A proline, lying in a loop just ahead of a helix, marks the binding site on this DUF1971 domain-containing protein from Qipengyuania mesophila. The binder is a nanobody, numbered sequentially along its chain rather than by an antibody scheme. Every structure and binding effect described here is computed, not measured.

Target: MNAARLETYRTIGPFDERTLPQGLLKEHRLKAGCWGRLDMIAGEVLLVWDDGNGAPVRLGEGDIAVIPPARPHHLEPQCAFSLSIAFQHQF

Starting binder: QVQLQESGGGLVQAGGSLRLSCAASGNIGGIVRMGWYRQAPGKEREFVAGIEDDDTNFADSVKGRFTISRDNAKNTVYLQMNSLKPEDTAVYYCAAFDYEEMEWYWGQGTQVTVSS

Computed backbone of the complex, before any changes:
């Protein structure tokens, strides 16, 4: 796979503890062809891979994580937080 | 596609109550989280209340006055608004999050006006 040429087609958020859809705190996955870009605005969450392949990713203020299509994962808030999520596709 | 239809808005005196309803239809299999937002003239849309499974949460400005409930058989969510204040005057929007598409769907809104 060459370096991804990703284009954002939708952004949701920003979210805090009250507004983040709770299903994102449980195992889920993005559909085929869809990448997620998680932008941390404040606080701290863990991005946990639920496929047994890789350590949790600690995300604090200003951190970015990219979630590939179809990979099972969930978020674990560590404190009060704010984050945004962009959905991307290859072009 | 998900369609959301709000009802129950209107004019009420301060201290009064209203119950809003939002019926979801269409491809609702991915809809688990629903809720209410509101937008007053000249202000940005703000969160009011949300329900996901049995969990509920509220904006601080409405805690203790508003409750939210859901009838899964009718795919309908309700916002019971008690002890209404003029500051609650706004267009109230139903929102639903579709986990399959990772997308919010919005109703067209229902006006709530609280007079003193």
């Amino acid at each position: 796979m060459n370096a991804a040429r990703l284009e954002t087609y939708r952004t949701i958020g920003p979210f805090d503890e009250r507004t983040l859809p709770q299903g994102l705190l449980k195992e889920h996955r993005l559909k085929a062809g869809c990448w997620g870009r998680l932008d941390m605005i404040a606080g701290e969450v863990l991005l946990v891979w639920d496929d047994g392949n890789g350590a949790p990713v600690r995300l604090g203020e200003g951190d970015i994580a990219v979630i590939p299509p179809a990979r099972p994962h969930h978020l674990e808030p560590q404190c009060a937080f704010s984050l945004s999520i962009a959905f991307q596709h290859q072009f | 596609q998900v369609q959301l239809q709000e009802s129950g808005g209107g004019l009420v005196q301060a201290g009064g109550s209203l119950r809003l309803s939002c019926a979801a239809s269409g491809n609702i299999g991915g809809i688990v989280r629903m809720g209410w937002y509101r937008q007053a003239p000249g202000k940005e849309r703000e969160f009011v209340a949300g329900i996901e499974d049995d969990d509920t949460n509220f904006a601080d400005s409405v805690k203790g006055r508003f409750t939210i409930s859901r009838d899964n058989a009718k795919n309908t969510v309700y916002l019971q608004m008690n002890s209404l204040k003029p500051e609650d005057t706004a267009v109230y929007y139903c929102a639903a999050f579709d986990y399959e598409e990772m997308e919010w769907y919005w109703g067209q809104g229902t006006q709530v006006t609280v007079s003193s």

That proline is the target's P21. Each mutant is made from, and compared with, the best design so far, called the incumbent.

## Mutant 1

Is the effect of E52D with F97H on affinity positive, negative, or null?

Prediction: Strongly negative.

In the incumbent, E52 of CDR2 hydrogen-bonds to the backbone of target Q22 and G23, while F97 of CDR3 rests against target I12 and P21. The mutant has no reliable pose. Aspartate may fall short of the backbone, and histidine may be too polar, but the pair cannot be separated.

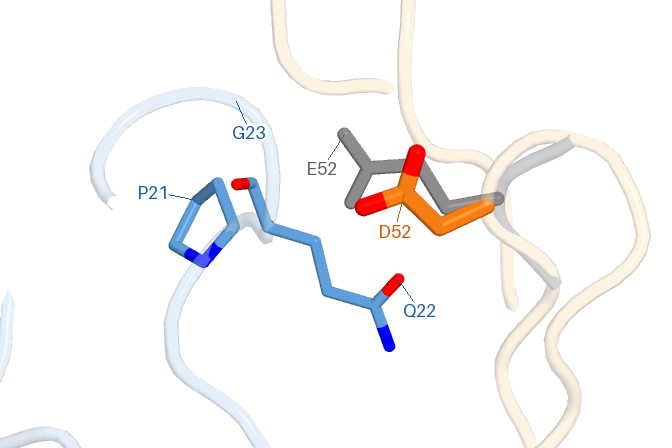
E52D is laid onto the incumbent's pose near P21, Q22 and G23, with the old side chain gray, the new one orange and target residues blue. Only one of the repeated predictions is pictured each time, with dashes for its possible hydrogen bonds; the description keeps to bonds found in a majority of the models.

## Mutant 2

Should the mutant carrying R33H and W104A bind worse than the incumbent?

Prediction: Yes, far worse.

R33 of CDR1 hydrogen-bonds to the backbone of target R18 and lies against P21, and W104 of CDR3 covers target I12 and F15. Both replacements are shorter, and no convincing complex forms. Lost reach, lost nonpolar surface or both could be responsible.

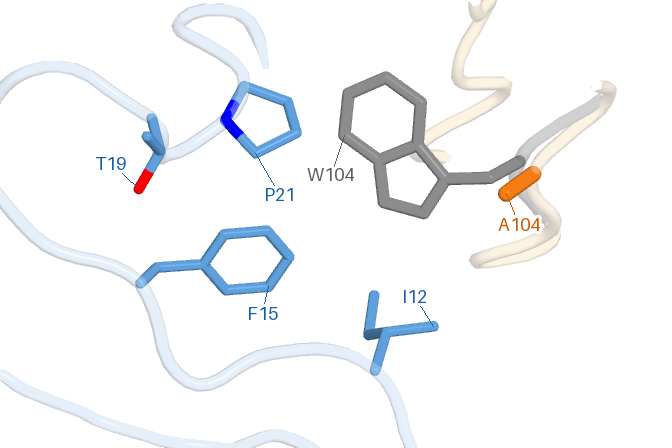
W104A is overlaid on the incumbent's pose beside target I12, F15, T19 and P21.

## Mutant 3

Would you expect F58E with E101Q to help the binder engage the target?

Prediction: No, it should hinder engagement severely.

F58 of CDR2 only grazes target R18. E101 of CDR3 forms a salt bridge with target K31 and a backbone hydrogen bond to R10. The mutant adds a charge at one position and removes one at the other, and its placement becomes uncertain. Neither substitution can be blamed alone.

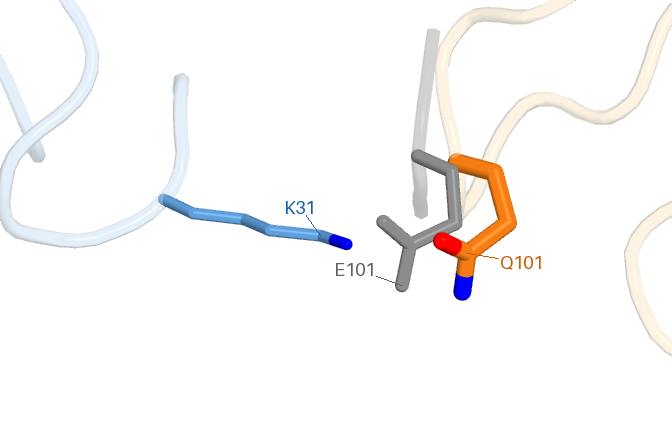
E101Q is shown with target K31.

## Mutant 4

Would you keep the E101F mutant or drop it?

Prediction: Drop it; binding suffers.

The hydrogen bond to target R10 survives, since it uses the binder's backbone. The salt bridge to K31 disappears, and the ring finds no replacement contact. The lysine probably needs a polar partner here.

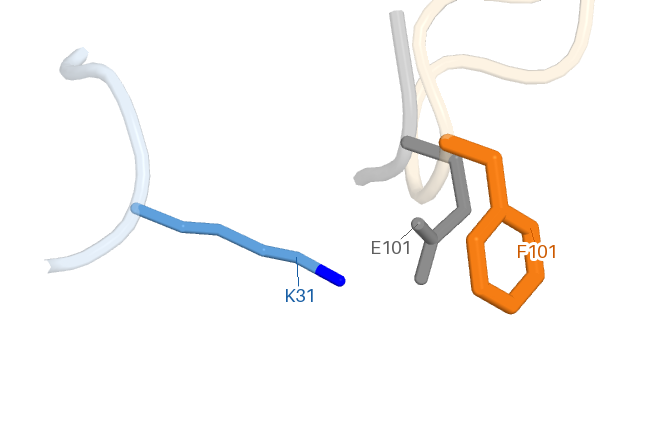
E101F is shown with target K31.

## Mutant 5

Should we expect F58L with E101Q to boost binding?

Prediction: No, expect a decline.

L58 skims target R18 much as phenylalanine does. Q101 keeps the backbone bond to R10 but makes no contact with K31. That loss may contribute, as may the change at 58. The milder outcome than in mutant 3 suggests that position 58 tolerates leucine better than glutamate.

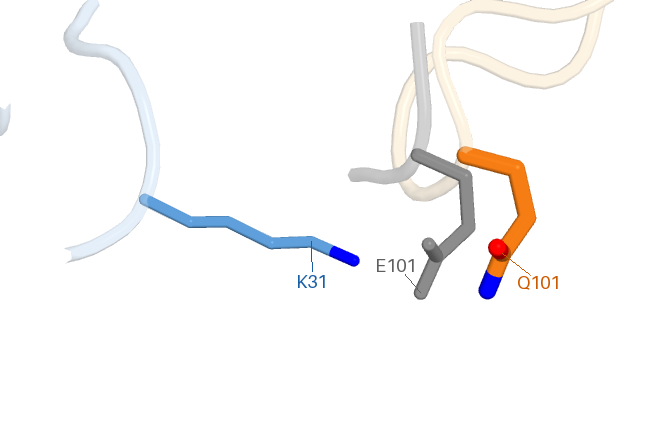
E101Q is drawn beside target K31.

## Mutant 6

Is W104L an upgrade?

Prediction: No, more of a sidegrade.

Leucine only brushes target I12 and F15, where tryptophan sits firmly. Elsewhere, binder N57 gains a hydrogen bond to the backbone of target R18, which may offset the looser packing. The incumbent stays.

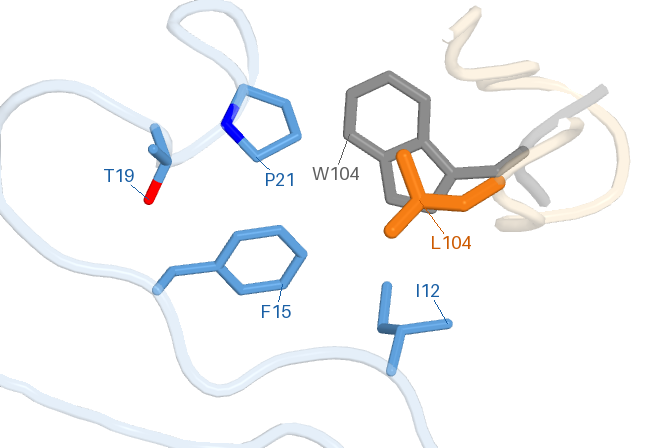
W104L is shown among target I12, F15, T19 and P21.

## Mutant 7

Is the effect of F97K on affinity positive, negative, or null?

Prediction: Negative, by a wide margin.

This substitution alone leaves the binder without a dependable pose. The ring it removes lies on target I12 and P21, whose hydrocarbon side chains offer nothing to stabilize a charge. The patch appears to need a nonpolar cover.

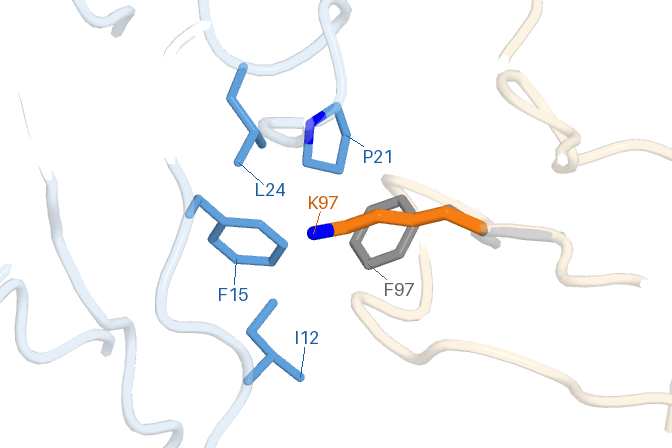
F97K is overlaid on the incumbent's pose near target I12, F15, P21 and L24.

## Mutant 8

Should the mutant with E52F and F97R bind worse than the incumbent?

Prediction: Yes, much worse.

Phenylalanine's side chain cannot accept the hydrogen bonds that E52 takes from the backbone of target Q22 and G23. Arginine, like lysine, brings a charge toward I12 and P21. No credible pose emerges, and either change could account for it.

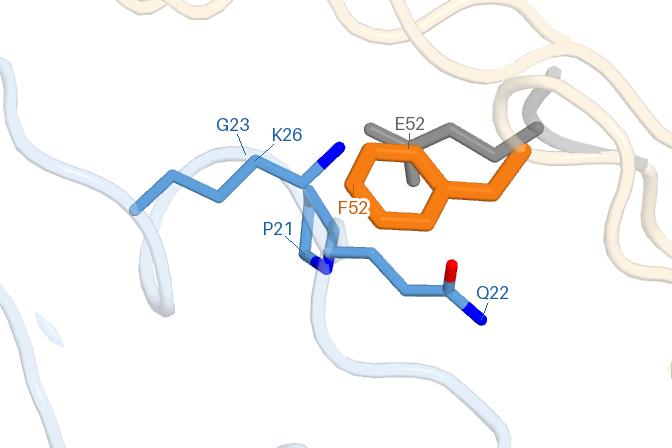
E52F is overlaid on the incumbent's pose near target P21, Q22, G23 and K26.

## Mutant 9

Would you expect W104F to help the binder engage the target?

Prediction: Yes, it should help greatly.

Phenylalanine lies against target I12 and F15 just as tryptophan does, so the contacts alone do not explain the gain. Perhaps the smaller ring fits more easily while still filling space that leucine leaves open. This mutant becomes the incumbent.

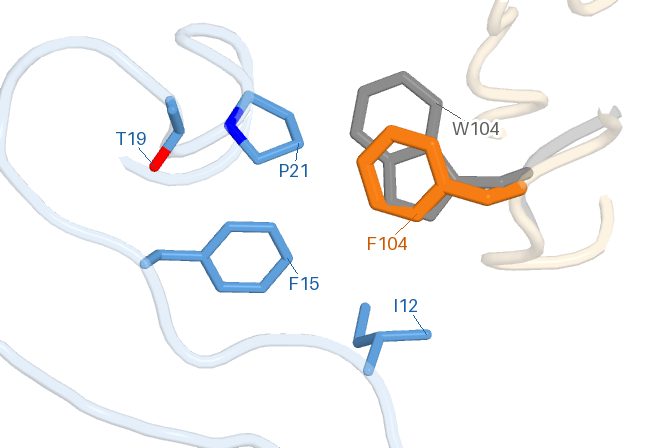
W104F is shown among target I12, F15, T19 and P21.

## Mutant 10

Would you keep or drop the mutant with N57Y and Y99L?

Prediction: Keep it; binding improves.

In CDR2, Y57 gives up asparagine's hydrogen bond to the backbone of target R18 but packs against both R18 and Q22. In CDR3, L99 retains contact with G23 while losing tyrosine's contact with P21 and its hydrogen bonds to the backbone of Q22 and G23. Binder E52 now also touches P21. The new packing may outweigh the lost bonds, though neither substitution earns the credit alone. Both join W104F in the incumbent.

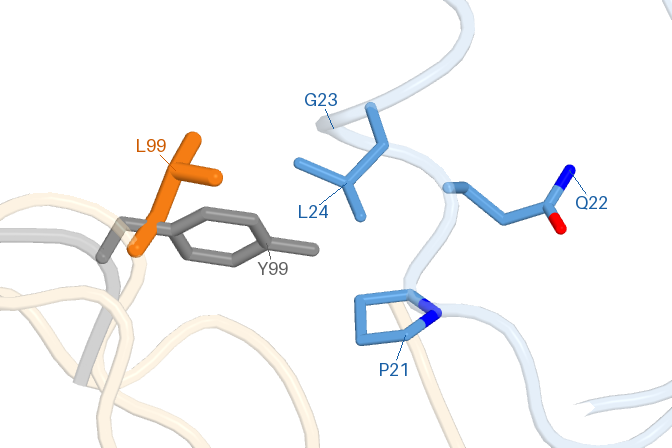
Y99L is shown beside target P21, Q22, G23 and L24.

## Mutant 11

Should we expect E101Q by itself to boost binding?

Prediction: No, expect essentially no change.

Glutamine replaces the salt bridge to target K31 with a hydrogen bond and keeps the backbone bond to R10. A polar contact seems sufficient, even without charge. This casts suspicion on position 58 in mutants 3 and 5, although those have a different parent and Q101 misses K31 in mutant 5. The incumbent keeps E101.

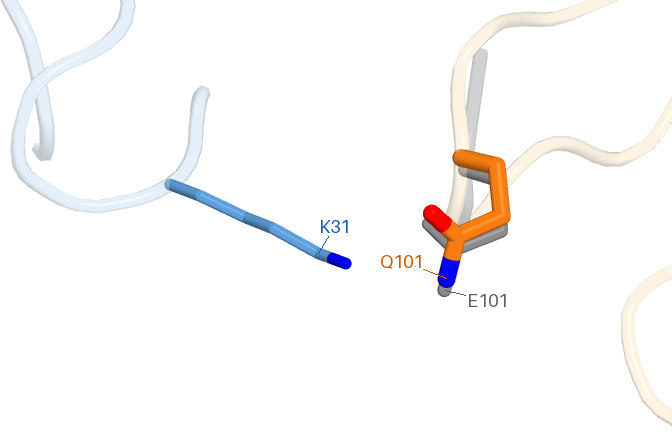
E101Q appears next to target K31.

## Mutant 12

Is E103Y an upgrade?

Prediction: No, it is about level with the incumbent.

E103 of CDR3 both lies along target R10 and forms a salt bridge with it. Tyrosine keeps only the packing. Aromatic rings pair well with arginine, so the ring may compensate, or the bridge may be worth little. E103 stays.

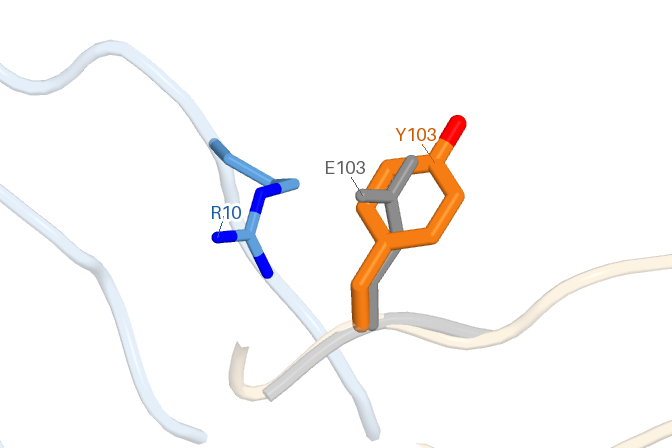
E103Y is shown with target R10.

## Mutant 13

Is the effect of V32I on affinity positive, negative, or null?

Prediction: Positive.

V32 of CDR1 has no consistent contact with the target. Isoleucine, one carbon larger, just reaches target P21 and G23. So light a touch is a thin explanation, but it may help close the edge of the interface. V32I is carried forward.

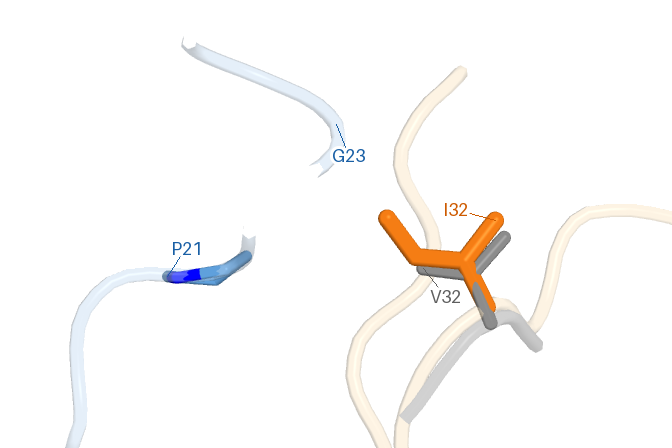
V32I is shown near target P21 and G23.

## Mutant 14

Should the mutant with F58Y and F104E bind worse than the incumbent?

Prediction: Yes, worse.

F58 in this incumbent hydrogen-bonds through its backbone to target R18, whereas Y58 makes only a glancing contact. E104 still touches target I12 but loses F15, and brings a charge to a nonpolar patch. Binder F47 gains packing against R18, evidently too little to compensate. The cost could come from either substitution.

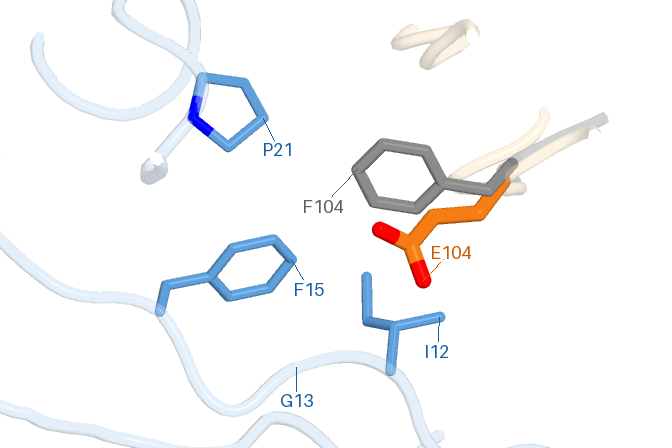
F104E is shown among target I12, G13, F15 and P21.

## Mutant 15

Would you expect E52A to help the binder engage the target?

Prediction: No, it should badly hinder engagement.

E52 lies against target P21 and Q22 and hydrogen-bonds to the backbone of Q22 and G23. With alanine, the binder has no trustworthy pose. Backbone NH groups at the start of a helix lack partners within it, so a carboxylate suits them well. Glutamate probably supplies both that chemistry and the necessary reach, which also fits the outcomes with aspartate and phenylalanine.

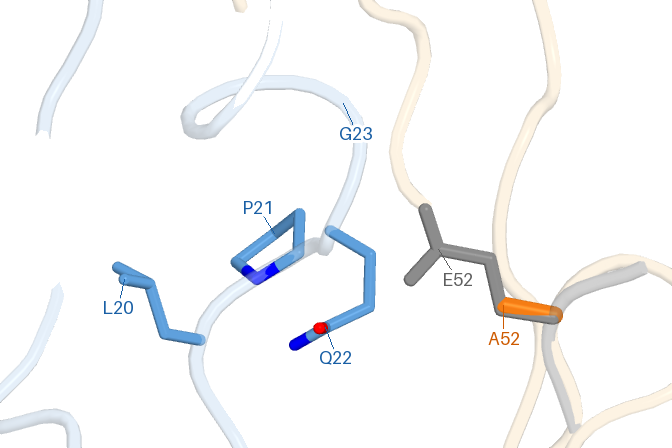
E52A is overlaid on the incumbent's pose near target L20, P21, Q22 and G23.

## Mutant 16

Would you keep the F104T mutant or drop it?

Prediction: Drop it; binding weakens.

Threonine makes no lasting contact with the target, so the packing on I12 and F15 is lost. It is probably too small and too polar to cover them.

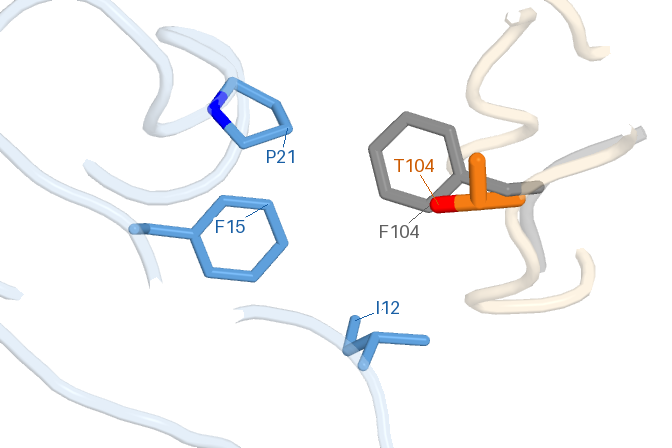
F104T is shown near target I12, F15 and P21.

## Mutant 17

Should we expect F97G with E100W to boost binding?

Prediction: No, expect a steep decline.

Glycine removes the ring that rests on target P21 and may loosen CDR3. Tryptophan adds bulk where E100, also in CDR3, only grazes target K31. No well-defined pose results. Losing F97 is the likelier cause given mutant 7, but E100W is not tested alone.

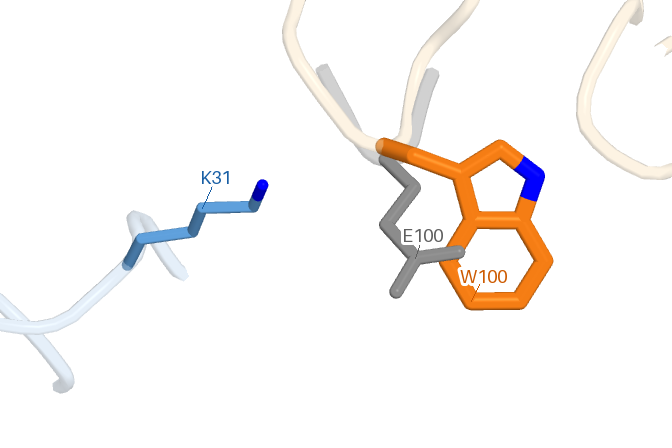
E100W is overlaid on the incumbent's pose near target K31.

## What this target wants

The best design carries V32I, N57Y, Y99L and W104F. It is predicted to bind far better than the starting binder, and its interface is modelled with confidence.

Final binder: QVQLQESGGGLVQAGGSLRLSCAASGNIGGIIRMGWYRQAPGKEREFVAGIEDDDTYFADSVKGRFTISRDNAKNTVYLQMNSLKPEDTAVYYCAAFDLEEMEFYWGQGTQVTVSS

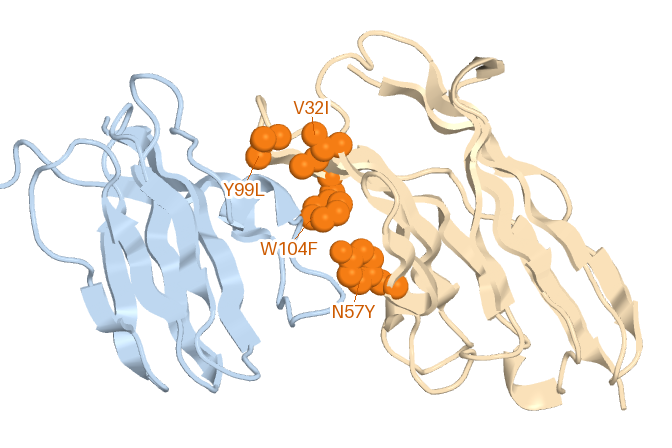
The final complex shows the target in pale blue and the binder in pale orange, with side chains that differ from the start as orange spheres.

The predictions favor a binder that surrounds target P21 and anchors the neighboring helix. Glutamate at binder position 52 meets the backbone of Q22 and G23, and phenylalanine at 97 covers the proline. Every mutant that alters either position loses its pose, though only E52A and F97K show this in isolation. Isoleucine at 32 and the pair Y57 and L99 improve predicted binding around the same region.

Against target I12 and F15, position 104 does best with phenylalanine, ahead of tryptophan and leucine. Position 101 favors a polar side chain that reaches target K31, while 103 accepts glutamate or tyrosine against R10. Binder R33, F58 and D60 hold target R18, and M102 lies against L24, L30 and F87. None of these is tested alone, so keeping them is the cautious choice.

The predictions argue against trimming E52 or placing a charge at 97. They also disfavor a small or polar residue at 104, and a nonpolar ring at 101 that leaves K31 without its partner.